Mutations in an antibody Fv against a Burkholderiales helix-turn-helix protein

The starting design is an antibody Fv, comprising heavy (HC) and light (LC) variable domains, with no well-defined position on its target, a helix-turn-helix protein from Burkholderiales. All structures and binding outcomes here are computational predictions, not measurements.

Target sequence: MDNKNTATQQASARQLIADIKAATGLSEAQIAKRLGISQPTVNRIVNGQGDCKTSTWMAITVLHQQVCLRPAPGNH

Starting design: VH: QVQLVQSGAEVKKPGSSVKVSCKASGGTFSNSIIGWVRQAPGQGLEWMGVIIVTKGAADYPQRFQGRVTITADESTATAYMELRSLRSDDTAVYYCARTGDIFNIDDPVDYWGQGTLVTVSS VL: DIQMTQSPSSLSASVGDRVTITCRASDMDPDALNWYQHKPGEAPKLLIYSASSLQTGVPSRFSGSGSGTDFTLTINNLQPEDFATYYCQQRGLIRTSFGGGTKVEIK

Predicted structure:
């Protein structure tokens, strides 16, 4: 069963990918590979077109956390 | 040094439910991505789903949608997997595993619980 | 979802042998293709991550190779402790799938 996102989740997914691009310089193809989805799927999300599965949205969220929202280095 | 300790073995009747716990110690539970895997006798490893602890967000393969619920309680550092409408072919050893950390992309998983045998018999 | 086809399902080998196990992903070049060893009564143990990287503490007689959709686990100089079932795994950030397993048995 696929869990389709609301319009709010689609807008958030677009912004999260934009943040990832800004922080890393990765291409859409490189982001797609990290997320485990196709490059056309990333492109559709970036352009505000098409559905974003819950698993895709979750993956984008995790990648964003890992590259954009890292805590200070060290064991704390 | 993450350690995962699971609840004890259970014997269940068909049609009932089971809820297996997985208590984490060492490391930061809130940062964890916790997966559940089972192995029935004579069968391979089967992925049952995953939770991002800090988000409370879970996802499941299609074959388990509607029957499995994975949750986490940050205050007790414990993840749970509930499997409903049990059948005899749900007899298996159930494992939890820390499959990732939300801050470390390259953290290879090798923190597994000891396994919980669930036997479903009439 | 990526389907993982693993072969053979079982094999018989002797101590000292070289064994080769293959895994094919259905339609993606997985970055996180892992190999696990599983023995009865124990939790699965990670051997190889990212197709070819050896996990800390794993003997160098284990190696992984491959790219695209085709991947191989090789065990050189098979030891008594290597008789086990081996699984390939595609692990994404969220979704995971395992191959059907290969049981390596003593000849």
């Amino acid at each position: 069963m696929d869990n389709k996102n609301t319009a709010t989740q689609q807008a958030s997914a677009r912004q999260l990918i934009a943040d990832i691009k800004a922080a890393t310089g990765l291409s859409e193809a490189q982001i797609a590979k990290r997320l485990g989805i196709s490059q056309p799927t990333v492109n559709r999300i970036v352009n505000g077109q098409g559905d974003c599965k819950t698993s895709t949205w979750m993956a984008i969220t995790v990648l964003h956390q890992q590259v954009c929202l890292r805590p200070a280095p060290g064991n704390h | 040094q993450v350690q995962l300790v699971q609840s004890g073995a259970e014997v269940k009747k068909p049609g009932s439910s089971v809820k297996v716990s997985c208590k984490a110690s060492g490391g930061t539970f809130s940062n964890s991505i916790i997966g559940w895997v089972r192995q029935a006798p004579g069968q391979g490893l089967e992925w049952m789903g995953v939770i991002i602890v800090t988000k409370g967000a879970a996802d499941y393969p299609q074959r388990f949608q509607g029957r499995v619920t994975i949750t986490a309680d940050e205050s007790t550092a414990t993840a749970y997997m509930e499997l409903r409408s049990l059948r005899s072919d749900d007899t298996a050893v159930y494992y939890c595993a820390r499959t990732g950390d939300i801050f470390n992309i390259d953290d290879p998983v090798d923190y597994w619980g000891q396994g919980t045998l669930v036997t479903v018999s009439s | 979802d990526i389907q993982m086809t693993q072969s053979p399902s079982s094999l018989s080998a002797s101590v000292g042998d070289r064994v080769t196990i293959t895994c094919r992903a259905s339609d993606m070049d997985p970055d996180a293709l892992n190999w696990y060893q599983h023995k009865p009564g124990e939790a699965p143990k990670l051997l190889i991550y990212s197709a070819s990287s050896l996990q800390t503490g794993v003997p160098s007689r284990f190696s992984g190779s491959g790219s695209g959709t085709d991947f191989t686990l090789t065990i050189n100089n098979l030891q008594p402790e290597d008789f086990a079932t081996y699984y390939c795994q595609q692990r994404g950030l969220i979704r995971t799938s395992f191959g059907g397993g290969t049981k390596v048995e003593i000849k």

Numbering is sequential along each chain, and residues without HC or LC belong to the target. Each mutant is built on, and compared with, the best design so far, called the template.

Mutant 1. HC isoleucine 105 to glutamate and LC leucine 93 to isoleucine alter the two CDR3 loops, neither of which has reliable contacts yet. With these in place, the binder is predicted to outbind the starting design, and it becomes the template. HC Glu105 forms a salt bridge with Arg34 and packs against Gln66, while LC Ile93 rests on Ala59, Val62 and Leu63. A charge pair beside a hydrophobic contact plausibly anchors the Fv, though the two contributions cannot be separated.

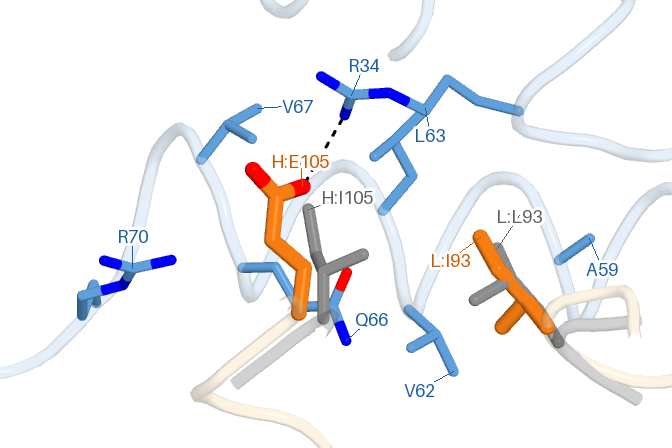
LC Leu93 to Ile and HC Ile105 to Glu, with old side chains gray, new ones orange, and target residues including Arg34, Val62 and Gln66 blue. Here and below, any dashes link polar atoms that lie close in one sampled model; the description keeps to bonds found in a majority of the models.

Mutant 2. HC phenylalanine 103 to isoleucine replaces a ring touching Gln65 and Pro71, and LC aspartate 29 to tyrosine removes a salt bridge to Lys33. Carrying both, the binder is essentially unchanged in predicted binding, and the template stays. HC Ile103 keeps only Gln65, and HC Ala57 loses Met58. LC Tyr29 packs on Gly36 and hydrogen-bonds to its backbone, while LC Pro30 reaches Lys33, so gains may offset losses.

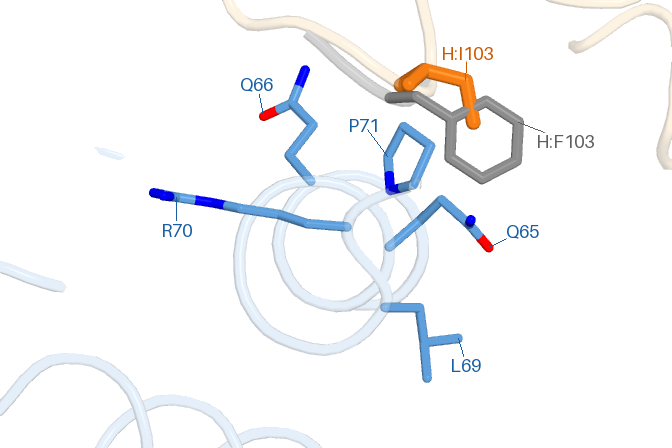
HC Phe103 to Ile, shown with Gln65, Gln66 and Pro71.

Mutant 3. HC aspartate 59 to serine shortens a residue lying against Ser55 and Met58, and LC isoleucine 93 to threonine alters the contact with Ala59, Val62 and Leu63. Swap these in and the binder ends up much weaker in the prediction, with no dependable pose. Threonine's hydroxyl probably suits that nonpolar patch poorly, although the HC mutation may also contribute.

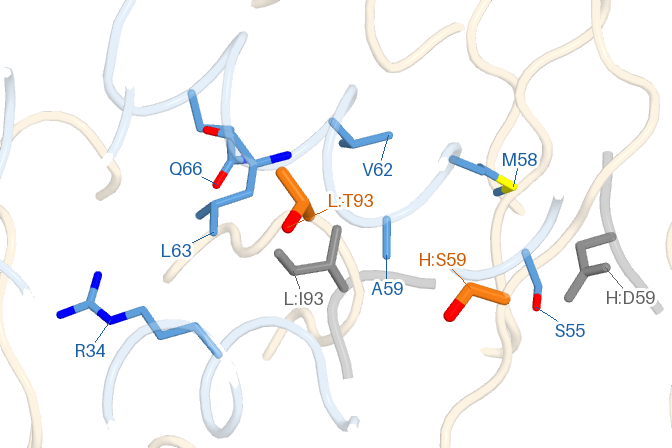
LC Ile93 to Thr and HC Asp59 to Ser, with Ser55, Met58, Ala59, Val62 and Leu63.

Mutant 4. LC aspartate 29 to asparagine neutralizes the partner of Lys33, and LC isoleucine 94 to tyrosine enlarges a residue touching Ser55, Met58 and Ala59. For this pair, computed binding is far lower, and the placement becomes uncertain. The lost charge, crowding of the helix by the ring, or both could be responsible.

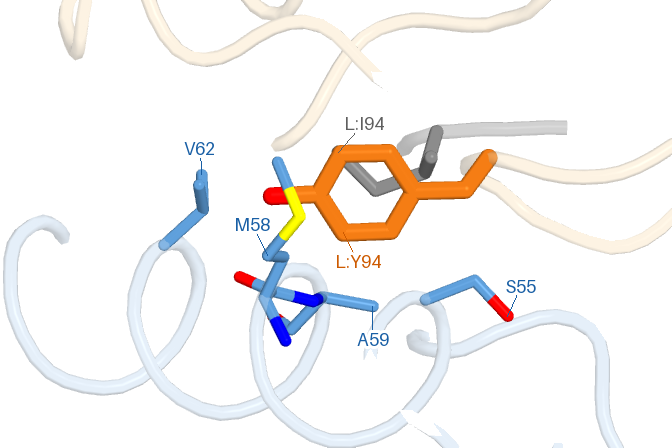
LC Ile94 to Tyr, beside Ser55, Met58 and Ala59.

Mutant 5. HC isoleucine 33 to phenylalanine changes a contact with Val62, and LC aspartate 29 to asparagine again removes the charge facing Lys33. With these, the modelled association seems to deteriorate sharply, leaving no clear pose. LC Asn29 is shared with mutant 4, but mutant 2 tolerates losing the same charge, so an oversized HC Phe33 is also a candidate cause.

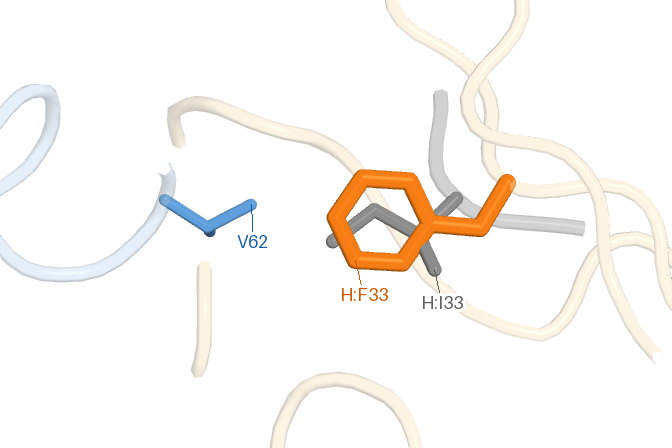
HC Ile33 to Phe, shown with Val62.

Mutant 6. HC alanine 57 to tryptophan adds bulk next to Met58, and LC isoleucine 94 to proline replaces the side chain on Ser55, Met58 and Ala59. With both in place, the binder is expected to underperform the template badly. It has no settled position, perhaps because tryptophan lacks room or proline distorts CDR-L3.

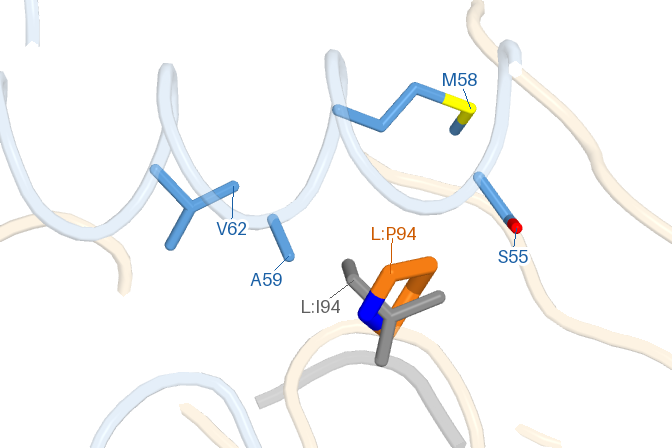
LC Ile94 to Pro, with Ser55, Met58 and Ala59.

Mutant 7. HC isoleucine 102 to proline alters a residue that only grazes Val62, Gln65 and Gln66, and it accompanies LC isoleucine 94 to proline. Carrying two new prolines, the binder is severely impaired in predicted binding and cannot be placed reliably. Proline restricts the backbone and lacks an amide hydrogen. The repeated loss points toward LC Pro94 without isolating it.

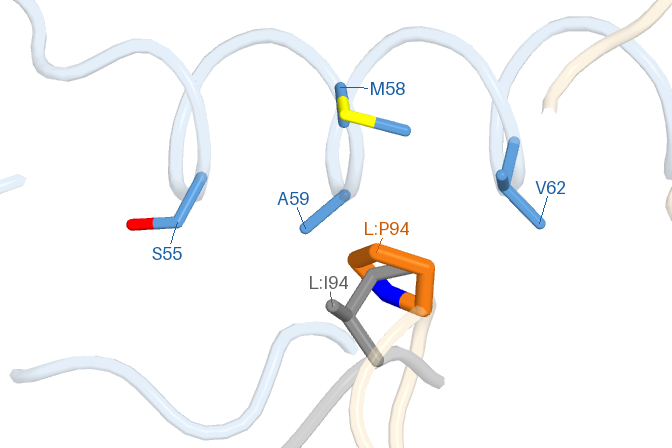
LC Ile94 to Pro, shown against Ser55, Met58, Ala59 and Val62.

Mutant 8. HC lysine 55 to phenylalanine replaces a residue in marginal contact with Thr61 and Gln65, and LC isoleucine 94 to leucine moves the branch point of the side chain on Ser55, Met58 and Ala59. Swap these in and the modelled binder ends up far stronger, becoming the template. The pose shifts: HC Phe55 covers Met58, Thr61 and Val62, while LC Leu94 keeps Ser55 and Ala59 and forms a backbone-to-backbone hydrogen bond with Leu35. HC Asp59 gains a salt bridge to Lys53 and a hydrogen bond to Ser55, and LC Asp27 pairs with Lys33. These gains apparently outweigh lost packing at Met58, Val62 and Pro71 by HC Asp59, HC Ile33 and HC Phe103, respectively.

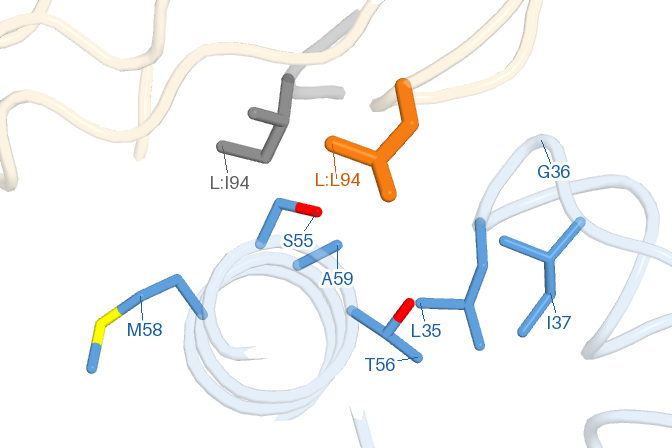
LC Ile94 to Leu, with Leu35, Ser55, Met58 and Ala59.

Mutant 9. HC phenylalanine 55 to tyrosine adds a hydroxyl to the ring on Met58, Thr61 and Val62, and LC leucine 94 to isoleucine reverts the residue bonded to Leu35. For these mutations, predicted binding is much lower. HC Tyr55 touches Thr61 and hydrogen-bonds to Gln65, but the pose shifts, giving up the Leu35 bond and the polar contacts that HC Asp59 and LC Asp27 gained. The earlier packing returns, suggesting that LC Leu94 helps set the preferred orientation.

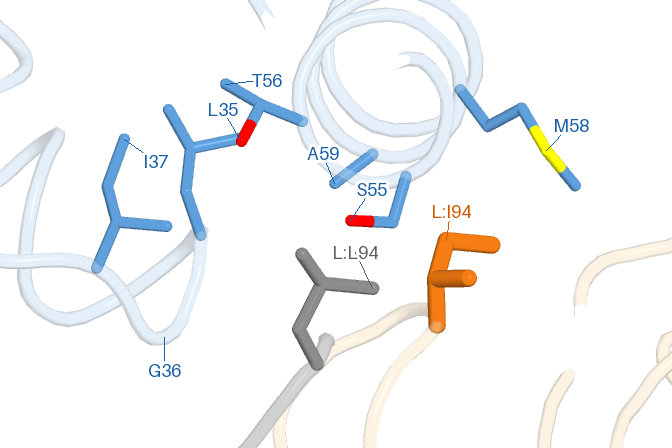
LC Leu94 to Ile, with Leu35, Ser55, Met58 and Ala59.

Mutant 10. HC asparagine 104 to serine trims a residue that just brushes Gln66, and LC aspartate 31 to glutamine removes a salt bridge to Arg34. With these, the computed association seems to deteriorate greatly, and no convincing pose remains. The lost charge pair is the likelier cause, since HC Asn104 makes so little contact.

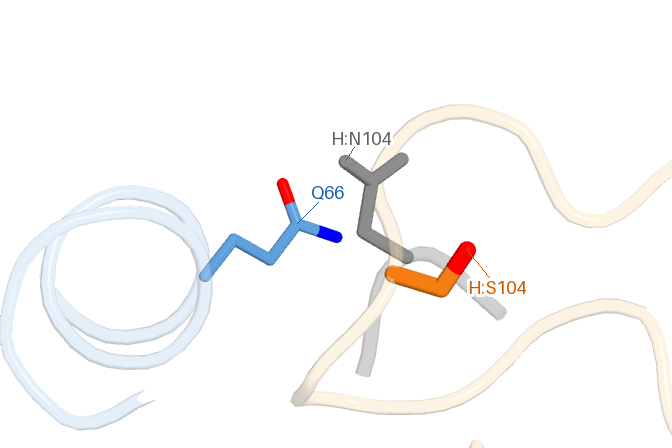
HC Asn104 to Ser, shown with Gln66.

Mutant 11. HC phenylalanine 55 to glutamate and HC isoleucine 102 to asparagine put polar groups in place of side chains that both touch Val62, the ring also covering Met58 and Thr61. With these in place, the binder appears to roughly match the template in predicted binding, and neither is kept. HC Glu55 still lies on Met58, while HC Asn102 only skims the helix. The reduced packing does not explain the tie, but neither hydrophobic residue seems essential.

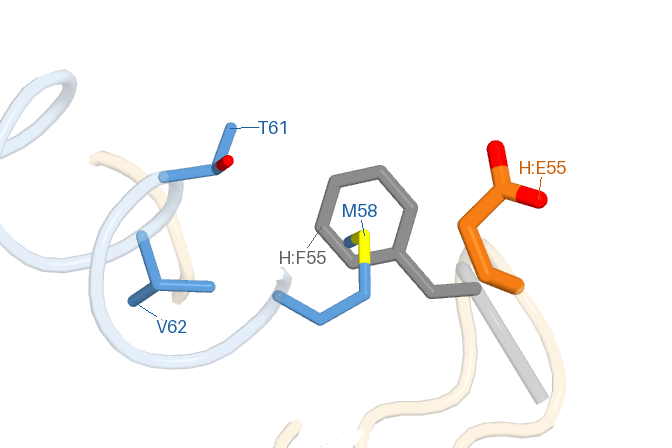
HC Phe55 to Glu, with Met58, Thr61 and Val62.

Mutant 12. HC phenylalanine 55 to isoleucine replaces the same ring. LC isoleucine 93 to histidine alters a residue that now packs on Leu35, Ala59, Val62 and Leu63, with backbone hydrogen bonds to Arg34 and Leu35. Carrying both, the binder is heavily impaired in modelled binding and lacks a credible pose. Since HC position 55 can accept glutamate, a polar imidazole in the nonpolar patch is the stronger suspect.

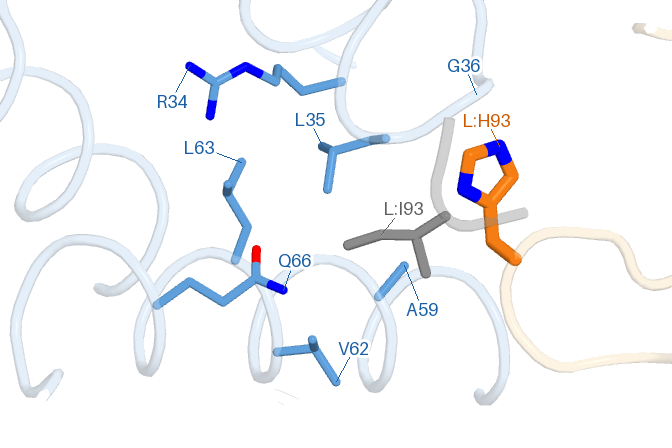
LC Ile93 to His, among Arg34, Leu35, Ala59, Val62 and Leu63.

Mutant 13. HC aspartate 59 to tyrosine removes the partner of Lys53 and Ser55, and LC aspartate 29 to serine removes an acid that now pairs with Arg34 and touches Lys33. Swap these in and the binder ends up far weaker by prediction, its position unresolved. Losing two salt bridges at once probably accounts for this.

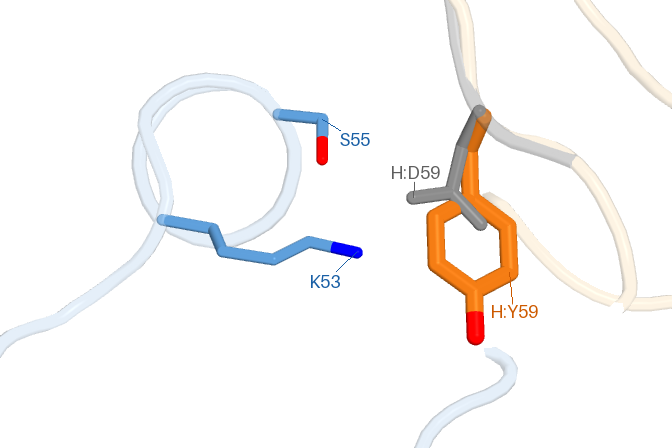
HC Asp59 to Tyr, laid onto the template's pose beside Lys53 and Ser55.

Mutant 14. LC alanine 32 to leucine and LC threonine 96 to alanine change residues with no consistent target contact. For this pair, predicted binding is higher, and the mutant becomes the template. LC Leu32 packs on Lys33 and Arg34, while LC Asp29 stops touching Lys33 and LC Ala96 makes no lasting contact. Leucine probably helps by covering the aliphatic stems of the basic side chains, though an indirect effect of LC Ala96 remains possible.

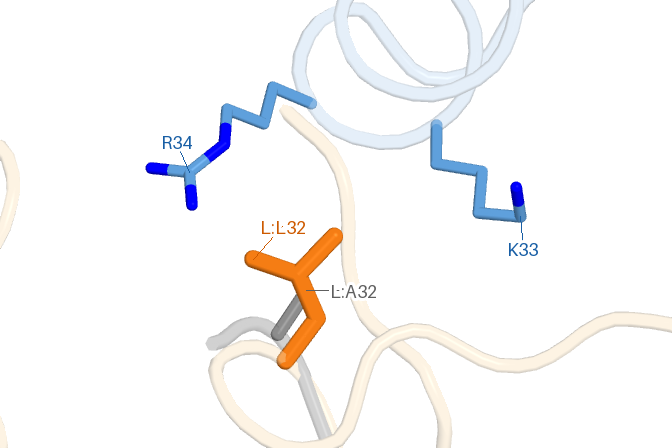
LC Ala32 to Leu, with Lys33 and Arg34.

Mutant 15. HC phenylalanine 55 to valine shrinks the residue on Met58 and Val62, and LC leucine 32 to aspartate puts an acid against Lys33 and Arg34. With these, the predicted association seems to deteriorate markedly. HC Val55 reaches only Met58, and LC Asp32 trades its packing for a salt bridge to Arg34. That arginine already has three acidic partners, so another may add repulsion among them, although the valine could share responsibility.

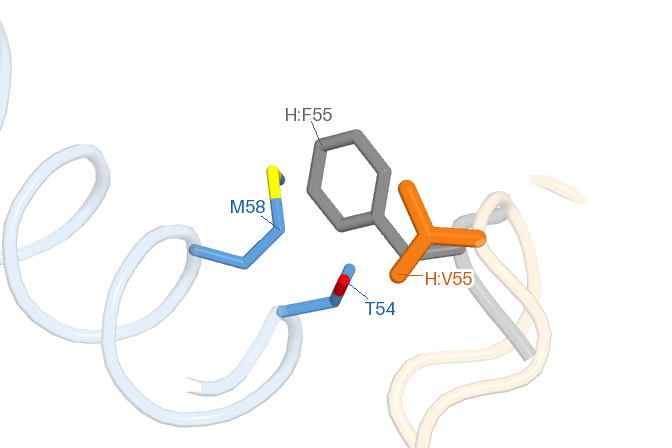
HC Phe55 to Val, with the old binder laid onto the new pose beside Thr54 and Met58.

The best design overall is mutant 14, with a confidently modelled interface and far better predicted binding than the start. It carries HC Phe55 and Glu105, and LC Leu32, Ile93, Leu94 and Ala96.

Final design: VH: QVQLVQSGAEVKKPGSSVKVSCKASGGTFSNSIIGWVRQAPGQGLEWMGVIIVTFGAADYPQRFQGRVTITADESTATAYMELRSLRSDDTAVYYCARTGDIFNEDDPVDYWGQGTLVTVSS VL: DIQMTQSPSSLSASVGDRVTITCRASDMDPDLLNWYQHKPGEAPKLLIYSASSLQTGVPSRFSGSGSGTDFTLTINNLQPEDFATYYCQQRGILRASFGGGTKVEIK

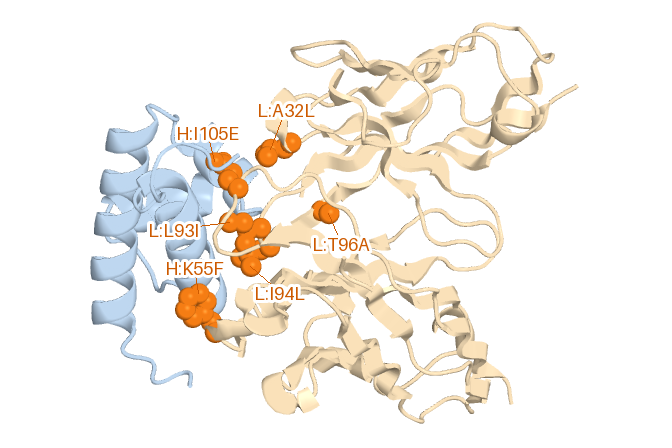
The final complex, with the target pale blue, the binder pale orange and side chains that differ from the start as orange spheres.

The predictions favor an aliphatic center bordered by acids. LC Ile93 fills the patch of Leu35, Ala59, Val62 and Leu63, and together with LC Leu94 it bonds to the target backbone at Arg34 and Leu35. HC Ile52, Phe55, Ala57 and Ile102 cover the helix around Met58 and Val62, with some tolerance at HC positions 55 and 102. Carboxylates meet the basic residues: HC Glu105, LC Asp29 and LC Asp31 at Arg34, LC Asp27 at Lys33, and HC Asp59 at Lys53. LC position 32 appears better suited to leucine than to another acid.

The predictions disfavor polar residues at LC position 93, proline, tyrosine or isoleucine at LC position 94, bulky rings at HC positions 33 and 57, and loss of the acids at HC position 59 or LC position 31. Every mutant carries two mutations, so these single-position preferences remain inferences.